# Side-chain swaps in a minibinder against a bacterial DUF4188 domain

A tryptophan lying on a helix between nonpolar side chains and a cluster of arginines distinguished this site on a bacterial DUF4188 domain-containing protein. The binder was a 63-residue miniprotein. All structures and outcomes were computed, so the effects on binding, however reasonable, remain unmeasured predictions.

Target sequence: MGRIHRERLTVRVEGPFVVFLVGMRINKPWKIHKWLPVLWAMRRMLRELASRPEAGCLGYFSCRTTVVQYWRSFVHLEAYARSRDSEHWPAWVAFNRRMAGCRGDVGIWHETYLVPAGGYEAIYSGMPPHGLGRVGELVPVAERTDGARLRLGGEGRPAELYAAPDPARLNISGTS

Starting binder: MDFEEELKEMVEEIKEDNKKPVMVKFEGDKITFTYGDKEVELDKNDPKFGYELFDVLLEIMDR

Computed backbone of the complex, before any changes:
């Protein structure tokens, strides 16, 4: 936990990285024997990541039932997720298999985002180091970084990053 | 492992990892967690017991 910085800060992260969101939801709070092991497994995952920085997790933070993880690469994340399948991790895989018969008494989810170099922007004011600020270099906002598009690289970025998807590429016609 | 033993094990692991005092005490249907300047008593018969237990565990894990 770092000191609160009162000035407006942005963050520099070199190269690409991966954002991994993972979480759980207790759908039947009285079924403690169902959700307690899942919560415990999530905690043990975080303990392991904290003790093994070489696995490639650059940092993380938690907000109640959601954990946001920043990974060096998808290869690192994938290798970590597979390295424990047969022994004592990942707990969400084991409990998802057990939970199939429980009809969703515990919800589990994740989302993965591949972030190209420079494909992010962040602003912090009145914050200790948080989010990407725990993994990158916090620097003051300057005139040339005073704006979200400017922090994303301005007009040097491919135009399609800011445009709506081409409707012809969307599966709107109901091909199912 | 039964429920109370599982909770005791969880509290001991959190205490060891965070290097901060955390205690759990069982008296009948009451469970009391002591951590920091807080003492939180939960009742297994309370309709909100599951939610309250969940919140307490999240709080002590985030210390």
């Amino acid at each position: 936990m770092g000191r609160i910085h009162r000035e407006r800060l942005t963050v520099r992260v070199e190269g690409p990285f991966v954002v991994f969101l993972v979480g759980m939801r207790i759908n039947k709070p009285w079924k403690i024997h169902k959700w307690l092991p899942v919560l415990w497994a999530m905690r043990r995952m975080l303990r392991e990541l904290a003790s093994r920085p070489e696995a490639g997790c650059l940092g993380y933070f938690s907000c109640r039932t959601t954990v946001v993880q920043y990974w060096r690469s998808f290869v690192h994340l994938e290798a970590y997720a597979r390295s424990r399948d047969s022994e004592h991790w990942p707990a969400w895989v084991a409990f998802n298999r057990r939970m199939a018969g429980c009809r969703g008494d515990v919800g589990i989810w994740h989302e993965t985002y591949l972030v190209p170099a420079g494909g992010y922007e962040a602003i912090y004011s009145g914050m200790p180091p948080h989010g990407l600020g725990r993994v990158g270099e916090l620097v003051p906002v300057a005139e040339r970084t005073d704006g979200a598009r400017l922090r994303l690289g301005g007009e040097g970025r491919p135009a399609e990053l800011y445009a709506a998807p081409d409707p012809a590429r969307l599966n709107i016609s109901g091909t199912s | 492992m039964d429920f109370e033993e599982e909770l005791k094990e969880m509290v001991e692991e959190i205490k060891e990892d965070n290097k901060k005092p955390v205690m759990v005490k069982f008296e009948g249907d009451k469970i009391t967690f002591t951590y920091g300047d807080k003492e939180v008593e939960l009742d297994k018969n309370d309709p909100k017991f599951g939610y309250e237990l969940f919140d307490v565990l999240l709080e002590i894990m985030d210390r």

The binder's first helix lay against that tryptophan, target Trp40, and reached target Arg43, Arg44 and Arg47. Its second helix covered target Ile26, Ile32, Trp35 and Leu39 and met a loop bearing Arg64. Each variant carried swaps in the binder and was compared with the baseline, the best design up to that point.

## 1. D17A and L57I

This variant was far inferior by the score. On the first helix, binder Asp17 had formed salt bridges with target Arg43 and Arg47, which alanine only grazed. On the second, Ile57 kept leucine's contact with target Leu39. Lost charge pairing was the likelier cause, though neither swap was isolated.

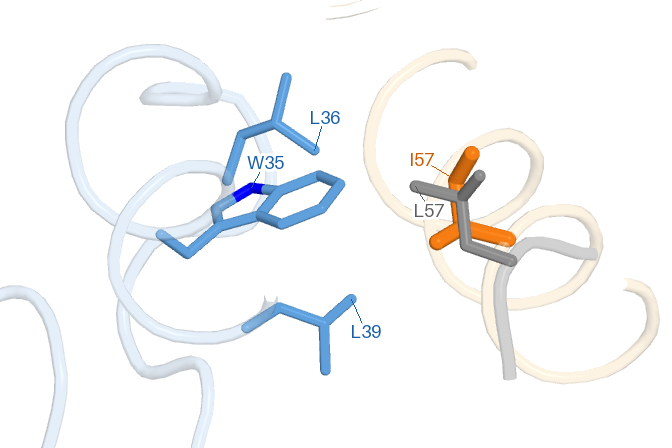
L57I is shown near target Trp35, Leu36 and Leu39, with the old side chain gray, the new one orange and target residues blue. These views use one predicted model apiece and draw its polar contacts as dashes; the text follows the consensus of the predictions, so the two can differ.

## 2. F54H and L57I

The pair gave a poorer predicted binder. Binder Phe54 had rested against target Ile26, Trp35, Leu39 and Thr65; the more polar histidine kept only Ile26 and Trp35. Binder residues 57 and 61 also drew away from Leu39, suggesting looser nonpolar packing.

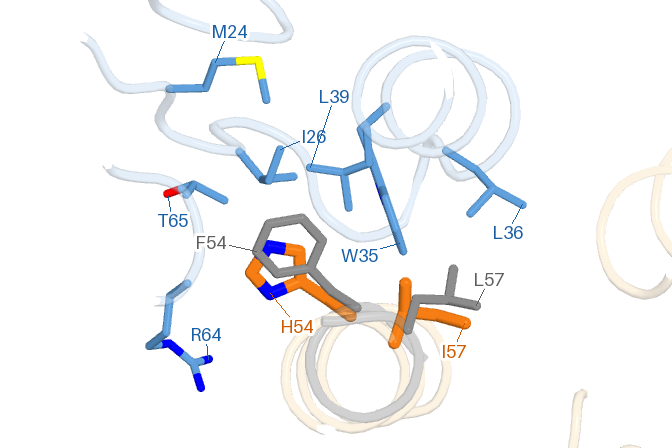
F54H and L57I are shown with target residues including Ile26, Trp35 and Leu39.

## 3. D55E

D55E was predicted to be beneficial and entered the baseline. Both acids formed a salt bridge from the binder's second helix to target Arg64. Glutamate's extra methylene may have eased the reach, but the contacts themselves showed no difference.

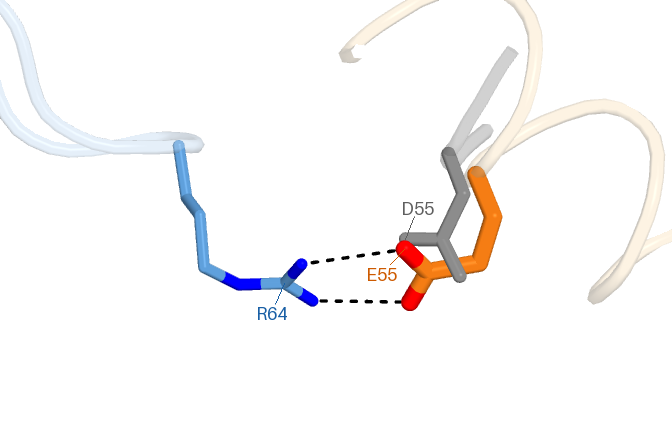
D55E is shown beside target Arg64.

## 4. F3G and L57E

By the model, this variant was much less likely to bind, and it could not be placed reliably. Binder Phe3 had covered target Ile32 and Leu36, while Leu57 lay against Trp35 and Leu39. Removing a ring or putting a charge on nonpolar surface could each have been responsible.

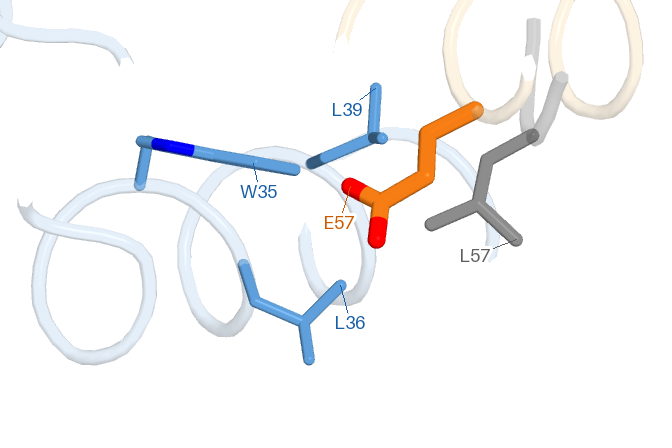
L57E, overlaid on the earlier pose, is shown near target Trp35, Leu36 and Leu39.

## 5. L53I and F54Y

Together these swaps were predicted to be strongly deleterious. Binder Leu53 had touched target Ile32 and Trp35, but isoleucine, branched nearer the backbone, reached only Trp35. Tyr54 kept phenylalanine's partners while adding a hydroxyl, and its share of the loss was unclear.

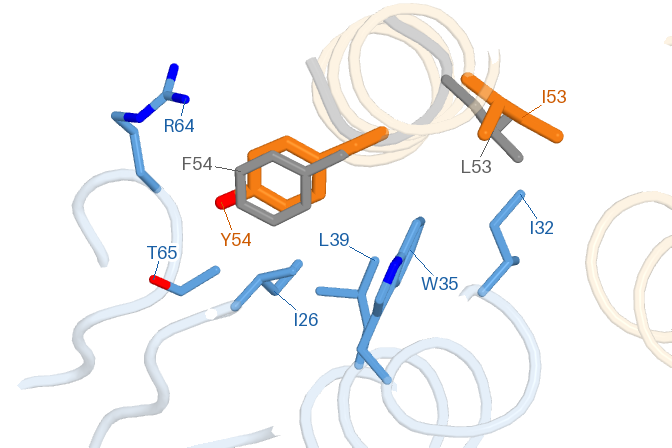
L53I and F54Y are shown with target residues including Ile26, Ile32 and Trp35.

## 6. E9L

The swap was roughly neutral by the score and was not kept. Binder Glu9 traded a salt bridge with target Arg44 for leucine's contact with Trp40, while binder Phe3 left target Ile32. Gains and losses may have cancelled.

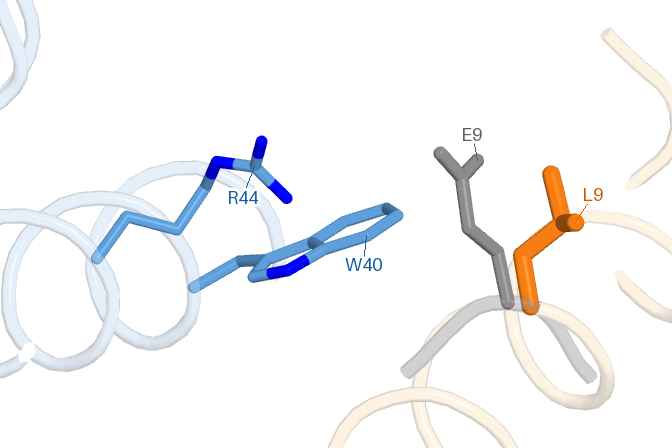
E9L is shown near target Trp40 and Arg44.

## 7. F54V

F54V made a better predicted binder and joined the baseline. Valine retained target Ile26 and Trp35 but gave up Thr65, and binder Tyr51 gained contact with target Trp30. A compact nonpolar side chain perhaps let the second helix settle more favorably than a ring had.

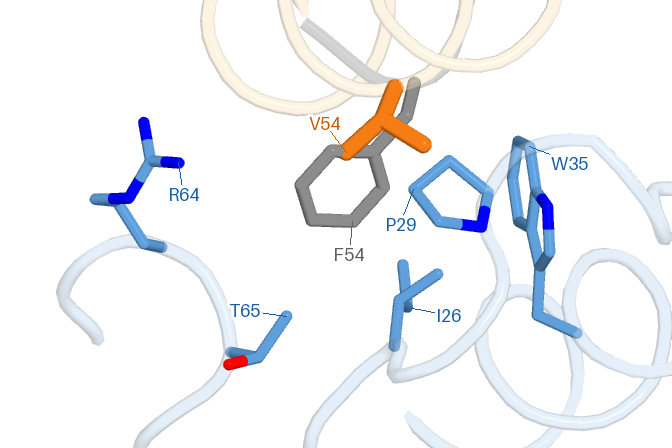
F54V is shown with target residues including Ile26, Trp35 and Thr65.

## 8. D17N

This variant was inferior by the score. Binder Asn17 still touched target Arg47 but lost aspartate's salt bridges to it and Arg43. Nonpolar contacts along the first helix also lapsed, despite a new backbone hydrogen bond between binder Met61 and Arg43. Since the side chain's size hardly changed, charge probably mattered.

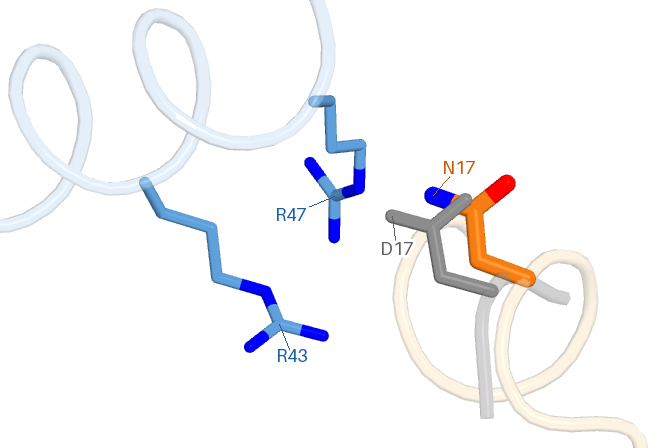
D17N is shown beside target Arg43 and Arg47.

## 9. L53K

The model rated L53K far less likely to bind and found no dependable arrangement for the complex. Binder Leu53 had nestled against target Ile32 and Trp35, where lysine's charge was presumably costly to bury.

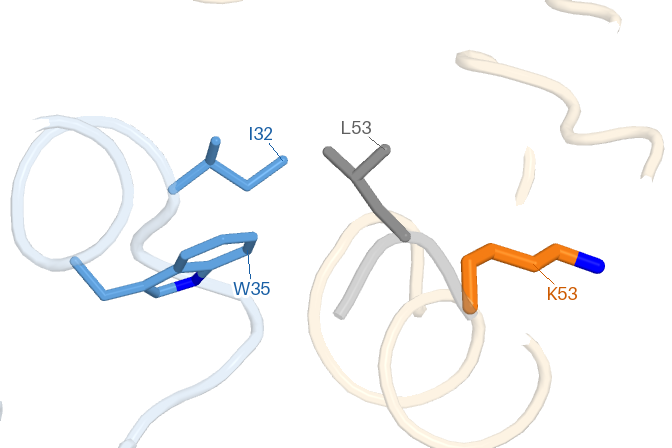
L53K, overlaid on the earlier pose, is shown near target Ile32 and Trp35.

## 10. L7I and G50N

A much poorer predicted binder resulted. Binder residue 7 stayed on target Leu36. On the second helix, asparagine pressed against target Pro29, Trp30 and Ile32, which Gly50 had only skirted. Its binder neighbors Phe49 and Tyr51 lost Ile32 and Trp30, respectively, so the added bulk may have wedged the surfaces apart.

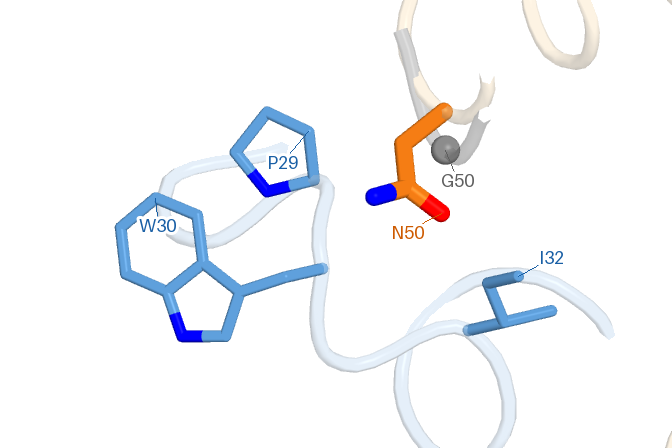
G50N is shown with target Pro29, Trp30 and Ile32.

## 11. E9A and L57F

This combination was markedly inferior by the score. Binder Ala9 touched target Trp40, as Glu9 did in this baseline. Phe57, however, lost leucine's contact with target Trp35 and scarcely reached Leu39. The ring probably fitted badly, although the swaps were not separated.

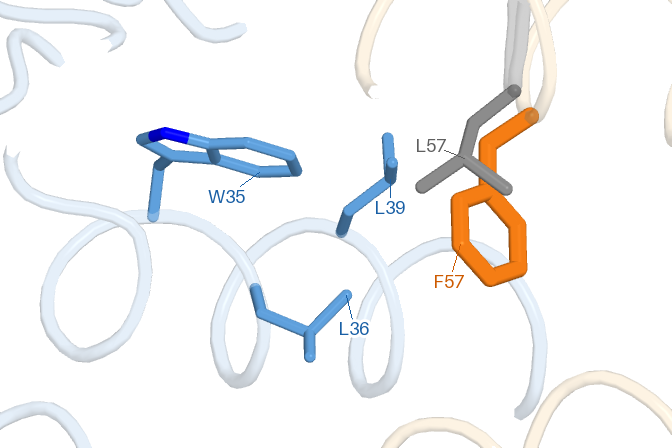
L57F is shown near target Trp35, Leu36 and Leu39.

## 12. E55Q and D62N

The predicted effect was strongly deleterious. At binder position 55, a hydrogen bond replaced the salt bridge to target Arg64. Asn62 gained a hydrogen bond to target Ser62, which aspartate had hardly contacted, but binder Tyr51 lost target Pro29 and Trp30. Neutral amides seemed weak substitutes for acids near this arginine.

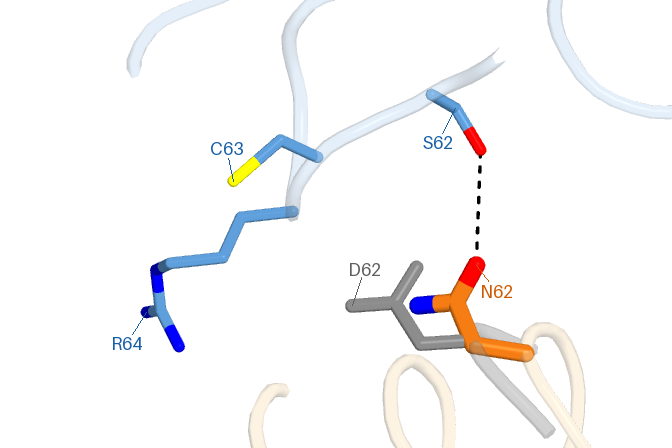
D62N is shown with target Ser62, Cys63 and Arg64.

## 13. E55I

E55I was much less likely to bind, by the model, and its placement was uncertain. Isoleucine could not reproduce the salt bridge from binder Glu55 to target Arg64. Like the glutamine variant, it pointed to a need for negative charge here.

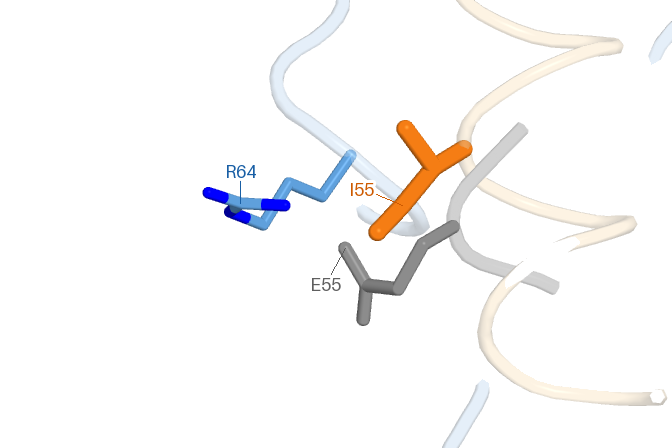
E55I is shown beside target Arg64.

## 14. N18E and F49M

The variant was superior by the score, and both swaps entered the baseline. Binder Asn18 had only brushed target Arg43, whereas glutamate formed a salt bridge with it. Met49 preserved phenylalanine's contact with target Ile32, and binder Glu13 settled against Arg44. The added charge pair was a plausible cause, but credit could not be divided.

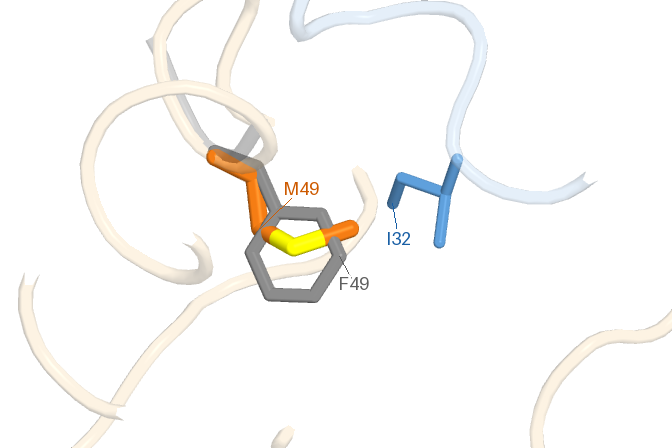
F49M is shown beside target Ile32.

## 15. D17N and Y51D

These swaps yielded a far poorer predicted binder. Binder residue 17 again lost its salt bridges to target Arg43 and Arg47. Binder Tyr51 had spanned target Pro29 and Trp30, but the short, charged aspartate reached only Pro29. Losing that aromatic contact may have compounded the cost of D17N.

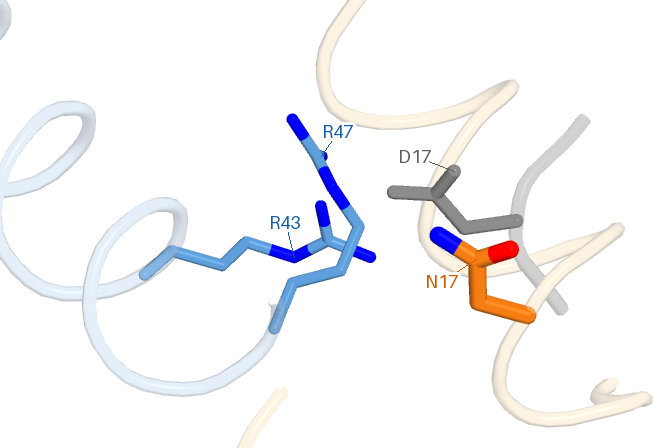
D17N is shown with target Arg43 and Arg47.

## 16. E13D

Shortening this acid was predicted to be deleterious. Binder Glu13 had packed against and hydrogen-bonded to target Trp40 while forming salt bridges with Arg44 and Arg47. Aspartate paired with Arg43 and Arg47 instead, and binder Asp17 lost its own bridge to Arg47. Length evidently mattered alongside charge.

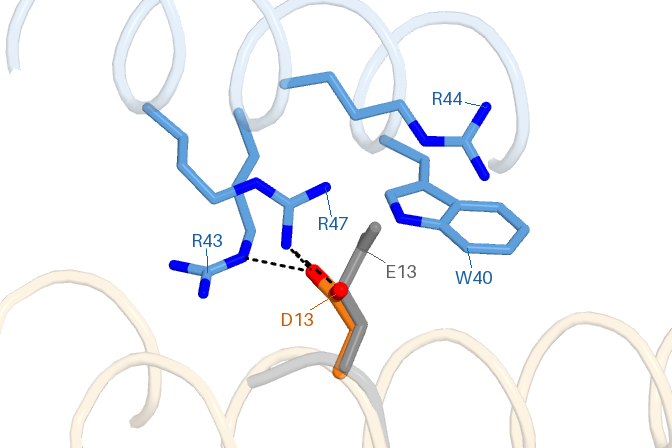
E13D is shown with target Trp40, Arg43, Arg44 and Arg47.

## 17. E6M and E13D

By the score, this pair was greatly inferior. Binder Met6 added target Leu36 and Pro37 to glutamate's contact with Trp40, but Asp13 retained only a salt bridge to Arg47. The extra nonpolar contact did not rescue the shortened acid and may have shifted the helix unfavorably.

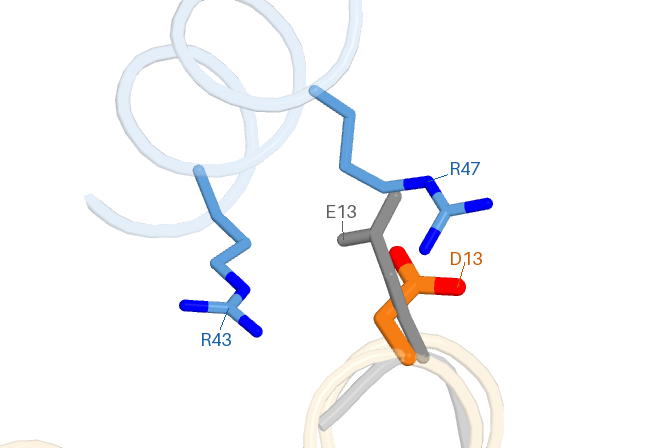
E13D is shown near target Arg43 and Arg47, with the old binder overlaid on the new pose.

## 18. D17W and Y51R

Binding became far less likely, by the model. Binder Trp17 lay against target Arg47 without aspartate's salt bridges. Arg51 lost tyrosine's contact with target Trp30 and only skimmed Pro29. Bulk apparently replaced neither the charge pairing nor the aromatic fit.

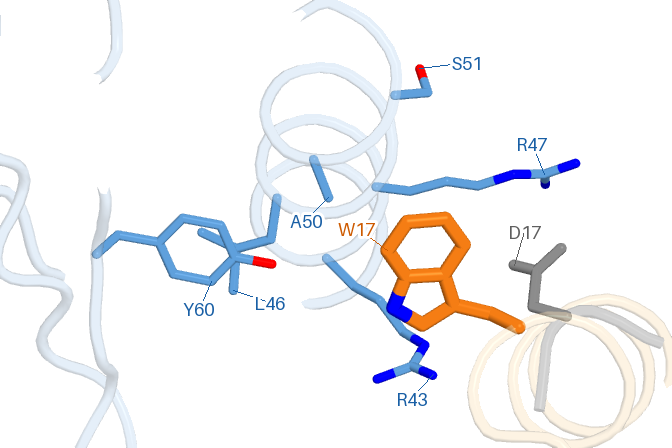
D17W is shown with target residues including Arg43 and Arg47.

## 19. E13R

This charge reversal was predicted to be highly deleterious. Binder Arg13 still touched target Trp40 but lost glutamate's hydrogen bond and salt bridges, and binder Glu6, Leu7 and Ile14 lost contacts too. Repulsion from the target's arginines probably disturbed the first helix.

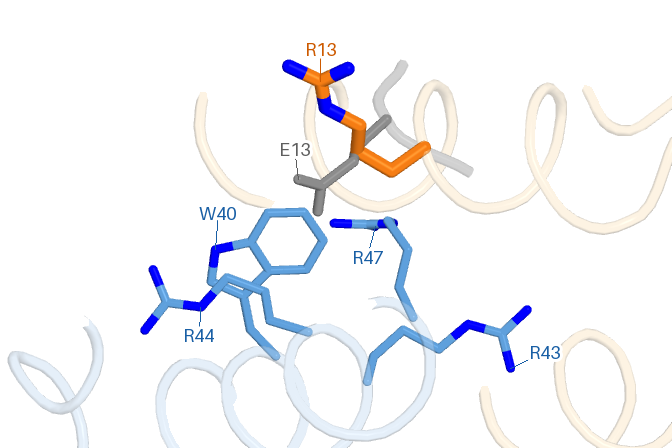
E13R is shown with target Trp40, Arg43, Arg44 and Arg47.

## The best design and the target's preferences

Variant 14, carrying N18E, F49M, F54V and D55E, was the best overall. It was a far better predicted binder than the start, with a confidently modelled interface.

Final binder: MDFEEELKEMVEEIKEDEKKPVMVKFEGDKITFTYGDKEVELDKNDPKMGYELVEVLLEIMDR

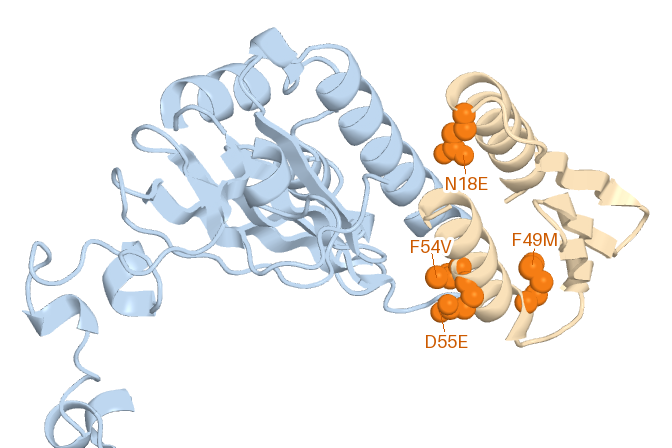
The whole final complex is shown with the target pale blue, the binder pale orange and side chains that differ from the start as orange spheres.

The predictions favored binder acids facing the target's arginines: Glu13, long enough to span Trp40, Arg44 and Arg47; Asp17 against Arg43 and Arg47; and Glu55 against Arg64. Glu18 near Arg43 fitted this pattern, though it was tested only with Met49. Binder position 9 tolerated leucine.

On the target's nonpolar patch around Ile26, Ile32, Trp35 and Leu39, the predictions favored binder Leu53, a compact Val54 and Leu57. Evidence from paired swaps also supported keeping Leu57 over other shapes, a tiny Gly50, and Tyr51 against target Pro29 and Trp30. The changes to avoid, by the model, were neutralizing the acids at 13, 17 or 55, shortening or reversing Glu13, and placing charge or ill-fitting bulk on the nonpolar patch.